# Substitutions in a minibinder for a Deinococcus oxidoreductase domain protein

Target, an oxidoreductase molybdopterin-binding domain-containing protein from Deinococcus: MPSSNSGPFQYLRPGRSMLPAAKPGERVMLTLESPGGRFKLTRAQLLALPTMRYTTEQPQLHRTFTYEGVPLRDLARLGGFAGKDLRVYASNGFMTIIRASDYLNTPMMLAHTAGGKTIPVLEKGPLTIVIPSNATQLPARLYSRYWVWYAVKISPAP

Starting binder, 63 residues: MEEVEELLESEEFREFVERFAKGRSDEEILKILKDYLASVEKGSQEAAFVKMLMYYYFVIRKQ

The target site includes an aromatic cluster (F94, W147, W149, Y150), a polar turn (S91, N92), a hydrophobic loop (P120, V121, L122) and a positive charge (R27). The binder approaches it mainly with helices 1, 2 and 4.

All structures and effects on binding here are computed, not measured. Each step modifies the working design, the best binder so far.

## Step 1: Q45N

What does shortening this helix 4 side chain do?

Prediction: Binding is reduced. Binder Q45 packs against target F94, V148 and W149 and hydrogen-bonds to the backbone of S144, W147 and W149. The variant cannot be placed reliably, perhaps because asparagine's amide falls short of those partners.

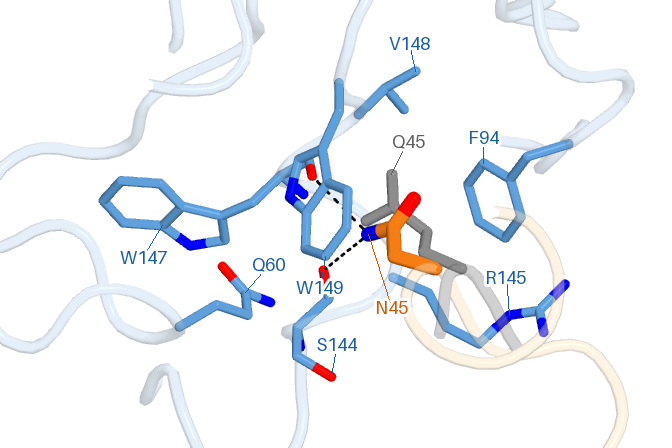
Q45N near target F94, S144, W147 and W149, with the old side chain gray, the new orange and target residues blue. The close-ups each come from a single predicted structure, whose polar contacts are dashed; the text goes by what most predictions agree on, which may be fewer bonds.

## Step 2: S44V

How does valine fare just before helix 4?

Prediction: The calculation disfavors it. Binder S44 only grazes target F94, and the variant's placement is uncertain. So small a contact does not explain the loss.

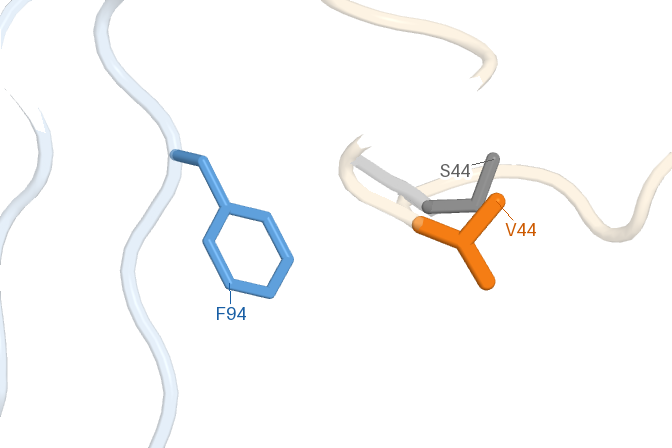
S44V beside target F94.

## Step 3: A48Y

What follows from adding a ring to helix 4?

Prediction: Binding is improved, and Y48 is kept. Binder A48 hardly reaches target N92 and F94, whereas tyrosine packs against both and G93. Its flat ring probably covers surface left open by glycine's lack of a side chain.

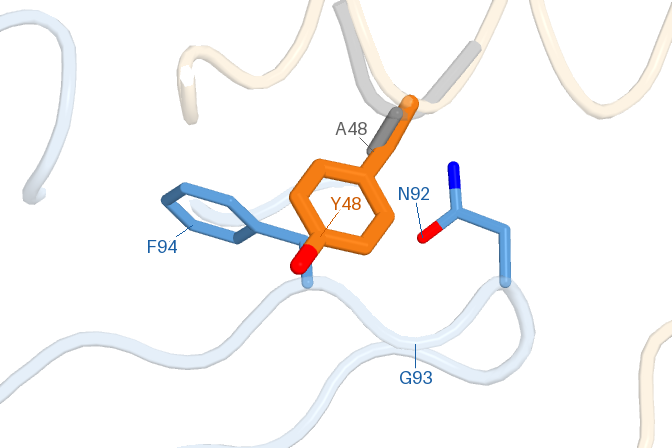
A48Y with target N92, G93 and F94.

## Step 4: Y48E

How does an acid compare here?

Prediction: Glutamate is disfavored by the calculation. No dependable binding arrangement emerges, and a charged side chain likely substitutes poorly for the ring on target N92, G93 and F94.

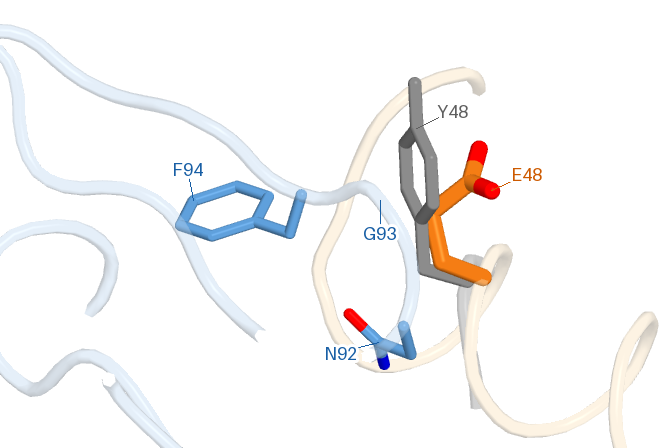
Y48E with target N92, G93 and F94.

## Step 5: Y48N

And a neutral amide?

Prediction: Binding is greatly reduced, again with uncertain placement. Since asparagine is uncharged, both results point toward the loss of tyrosine's broad packing surface.

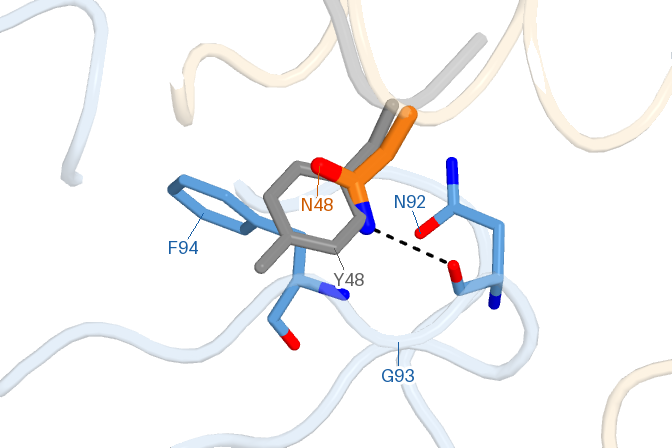
Y48N with target N92, G93 and F94.

## Step 6: S44Y + Q45W

What do two aromatics do where helix 4 begins?

Prediction: The calculation strongly disfavors the pair and finds no reliable placement. Binder S44 lightly contacts target F94 and R145, while tryptophan cannot reproduce Q45's amide hydrogen bonds. Crowding may contribute, but the two effects are inseparable.

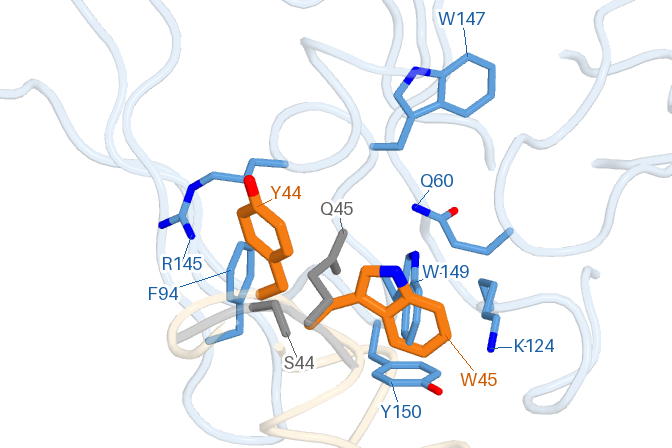
S44Y + Q45W overlaid on the earlier design's pose, near target F94, R145, W147 and W149.

## Step 7: E6I + Q45V + F49A

How do these changes to helices 1 and 4 fare?

Prediction: Binding is sharply reduced, and the binder's position becomes uncertain. Together they remove E6's salt bridge to target R27, Q45's hydrogen-bonding amide and F49's marginal contact with target N92, W149 and Y150. Any could contribute.

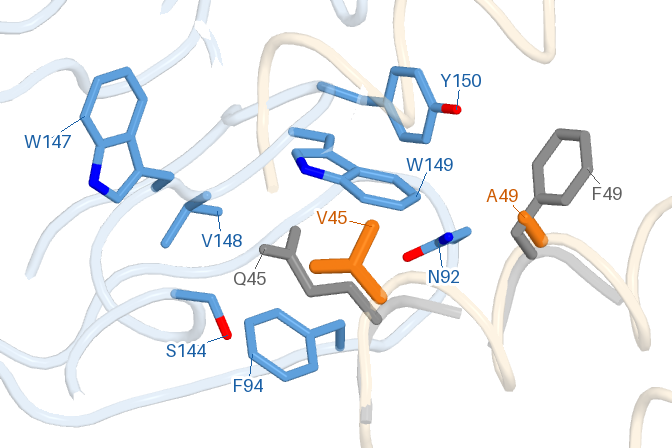
Q45V + F49A overlaid on the earlier design's pose, near target N92, F94, W149 and Y150.

## Step 8: S10D

What does aspartate do between helices 1 and 2?

Prediction: The calculation favors it, so D10 stays. It packs against target V121, which serine only brushes. Binder F13 also reaches V121, while E12 loses its packing on target L122. Closer fit may help, though a hydrophobic neighbor does not explain choosing an acid.

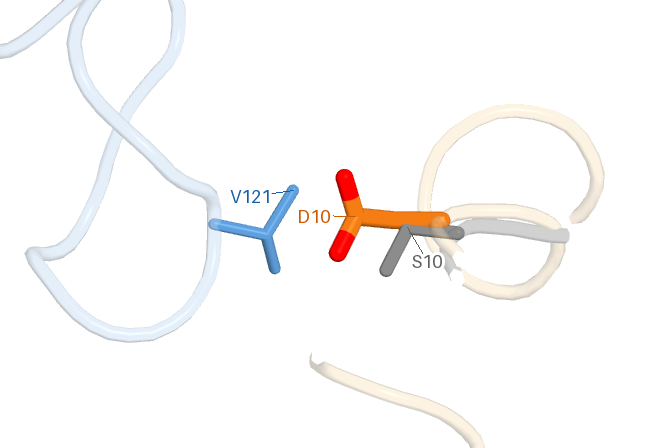
S10D beside target V121.

## Step 9: E3G + V4I + I29V

What is the effect of two N-terminal substitutions plus one in helix 3?

Prediction: Binding is improved, and all three carry forward. G3 largely withdraws from target S91. I4 packs on S91 and N92, without V4's backbone hydrogen bond to S91. Position 29 has no lasting target contact either way.

Binder M1, E6 and E12 gain packing on target S91, R27 and L122 respectively, while F13 leaves V121. No single substitution can be credited.

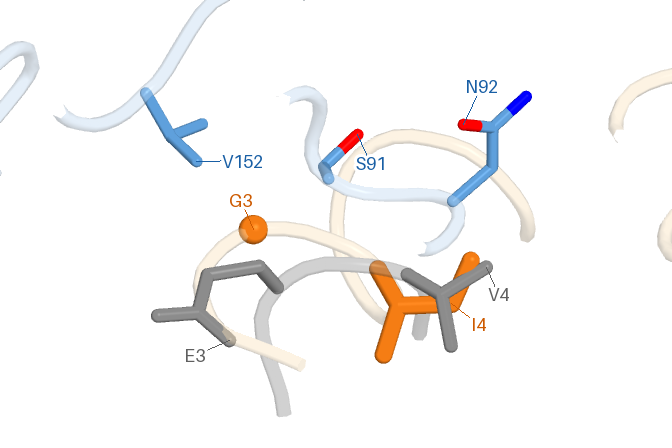
E3G + V4I near target S91, N92 and V152.

## Step 10: D10S

What happens when serine returns to this loop?

Prediction: Binding is greatly reduced. Packing on target V121 fades, although binder E12 gains contact with target P120 and a hydrogen bond to V121's backbone. This agrees with step 8, but the contacts hardly account for the size of the drop.

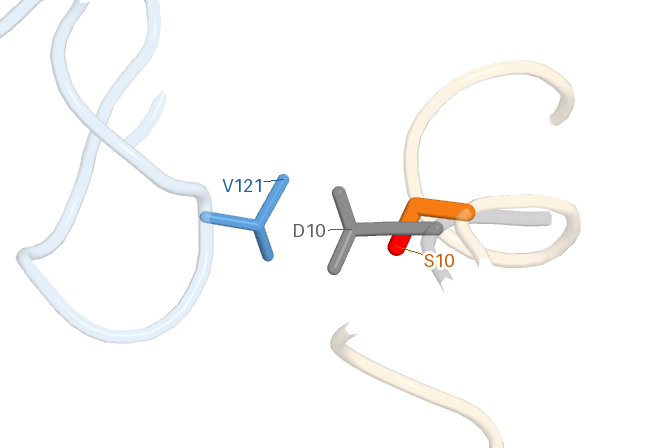
D10S beside target V121.

## Step 11: I4T + E6Q + E12V

How does this trio in helices 1 and 2 fare?

Prediction: It is strongly disfavored by the calculation. T4 trades packing on target S91 and N92 for a hydrogen bond to S91's backbone. Q6 loses target R27, and V12 skims V121 instead of packing on L122. The binder shifts, with M1 leaving S91 and F16 leaving L122. The combined losses probably outweigh the new bond.

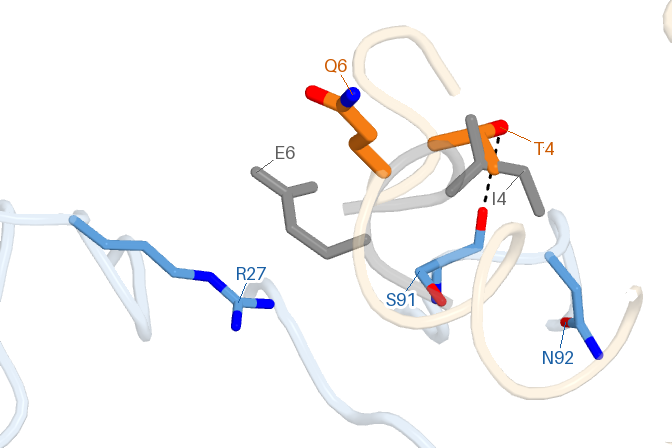
I4T + E6Q near target R27, S91 and N92.

## Step 12: I4L + L7H

What comes of this pair in helix 1?

Prediction: Binding is improved, and both join the working design. L4 contacts target S91 and N92 more lightly than isoleucine, while H7 retains leucine's partners, target V121 and Y150. A polar ring may suit the neighboring tyrosine, but the contacts neither explain the gain nor show which substitution causes it.

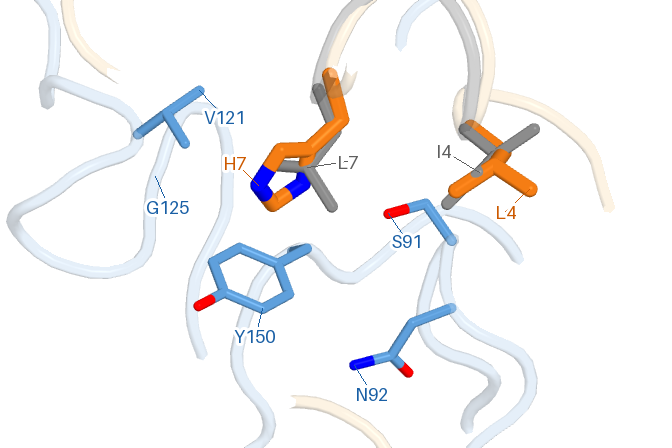
I4L + L7H near target S91, N92, V121 and Y150.

## Step 13: E6R + D10F + E12D

What does altering these three acids do?

Prediction: The calculation strongly disfavors the set. R6 hydrogen-bonds to target V28's backbone but puts positive charge beside R27. F10 packs on target V121 and P126, and D12 keeps L122 while hydrogen-bonding to the V121 and L122 backbone. Binder H7 gains a hydrogen bond to target S91, and M1 loses its packing there. Charge repulsion and removal of D10 are both plausible causes.

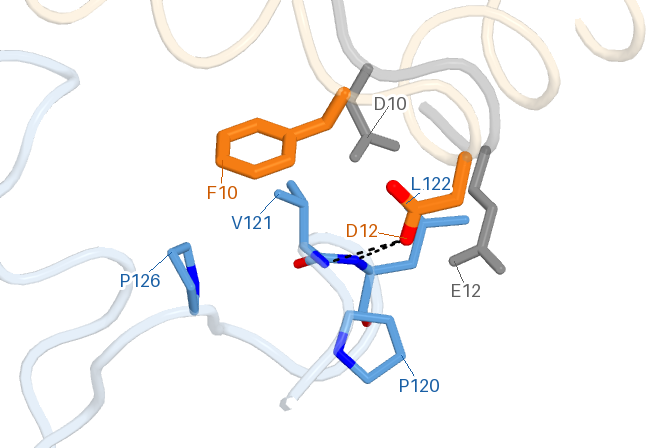
D10F + E12D near target P120, V121, L122 and P126.

## Step 14: M1K

How does lysine fare at the N-terminus?

Prediction: Binding is essentially unchanged, and M1 stays. Methionine packs on target S91 and V152, whereas lysine makes no persistent contact, suggesting this packing is dispensable.

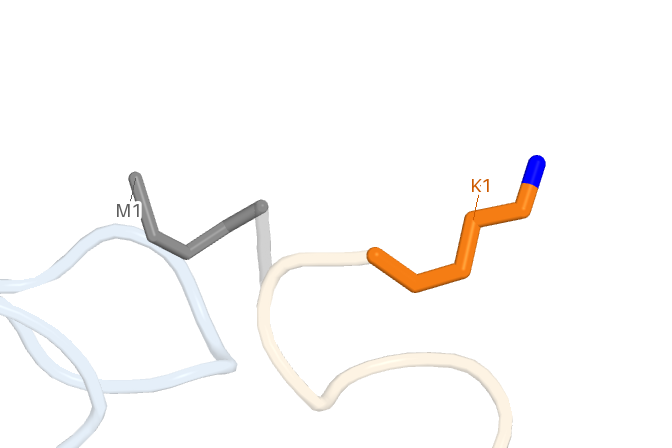
M1K, with the old binder overlaid on the new pose and no target residue near enough to draw.

## Step 15: E12Q

What does neutralizing this helix 2 residue do?

Prediction: Binding is about the same, so E12 remains. Both side chains pack on target L122, which suggests that their shared shape matters more than charge.

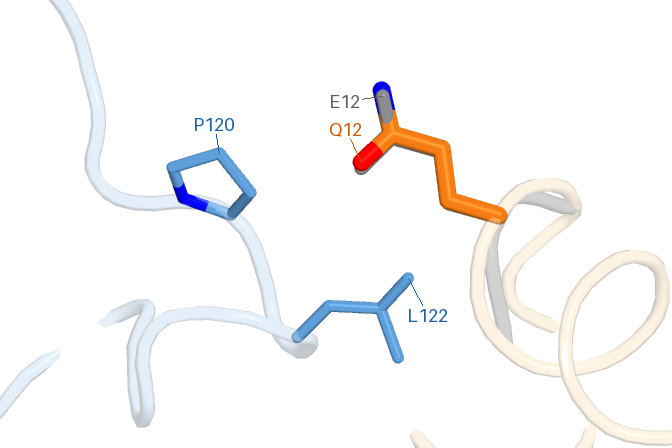
E12Q near target P120 and L122.

## Step 16: M1Y

What about a ring at the N-terminus?

Prediction: The calculation disfavors it. Y1 packs on target N92 instead of S91 and V152. Binder E6 moves from target R27 to P126, E9 forms a salt bridge with R27, D10 hydrogen-bonds to V121's backbone, and E12 leaves L122. Since lysine is tolerated, this rearrangement is a likelier cause than losing methionine's contacts.

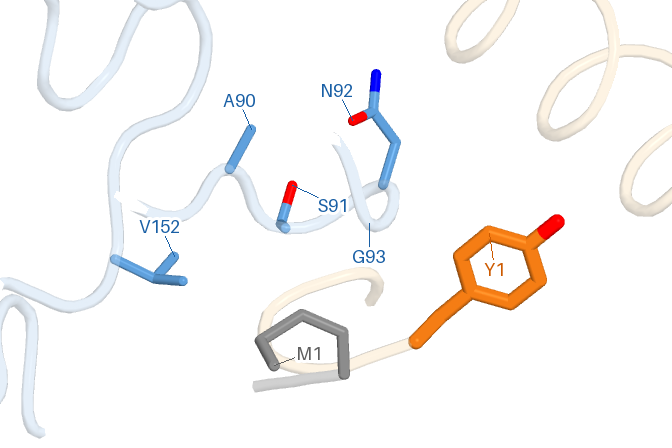
M1Y near target S91, N92 and V152.

## Step 17: G3S + H7F

How do serine near the terminus and phenylalanine in helix 1 fare?

Prediction: Binding is reduced. S3 still grazes target S91 but no longer V152, and F7 keeps histidine's partners, V121 and Y150. Binder M1 and E6 lose packing on target S91 and R27. Either substitution could be responsible.

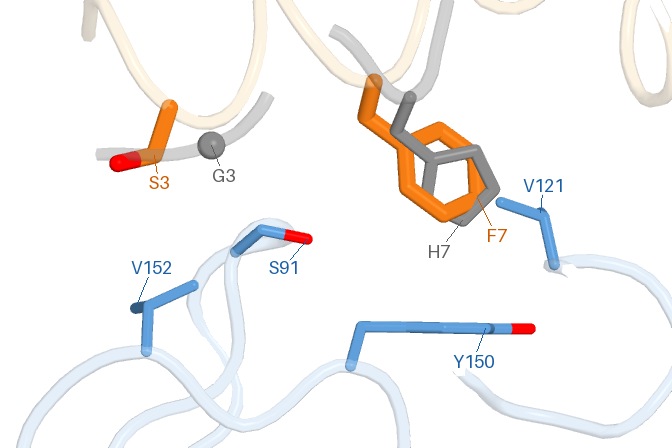
G3S + H7F near target S91, V121, Y150 and V152.

## The overall best design

The working design from step 12: MEGLEEHLEDEEFREFVERFAKGRSDEEVLKILKDYLASVEKGSQEAYFVKMLMYYYFVIRKQ

It carries E3G + V4L + L7H + S10D + I29V + A48Y. Its predicted binding is greatly improved over the start, and its interface is modelled with confidence.

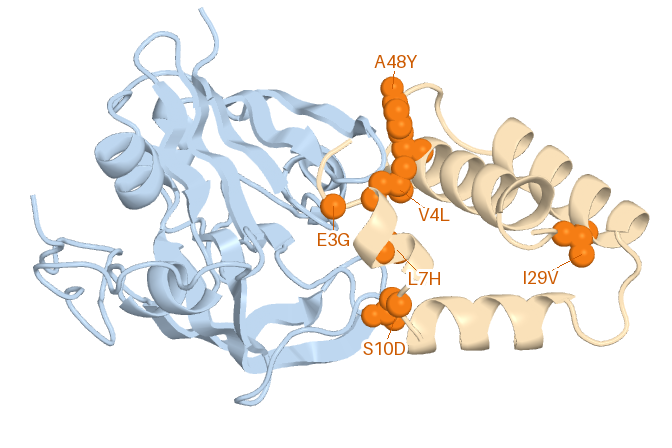
The final complex, with the target pale blue, the binder pale orange and side chains that differ from the start as orange spheres.

## What this target wants

At the target's aromatic cluster, the predictions favor binder Q45, whose amide reaches the S144, W147 and W149 backbone. Every variant replacing it fares worse, though only asparagine is tested alone. They also favor tyrosine at 48, covering target N92, G93 and F94, over alanine, glutamate or asparagine. Binder E46 and M52 add packing on target W149 and N92, but their importance is untested.

At the target's hydrophobic loop, the calculation prefers aspartate to serine at binder position 10, against V121. Position 12 accepts glutamate or glutamine against L122, alongside binder F16. H7, on target V121 and Y150, and E6, beside target R27, belong to the best design, although neither is tested in isolation.

The predictions advise against valine at binder position 44, tyrosine at 1 and, more tentatively, a positive charge facing target R27. Extra hydrogen bonds or salt bridges alone do not ensure better predicted binding.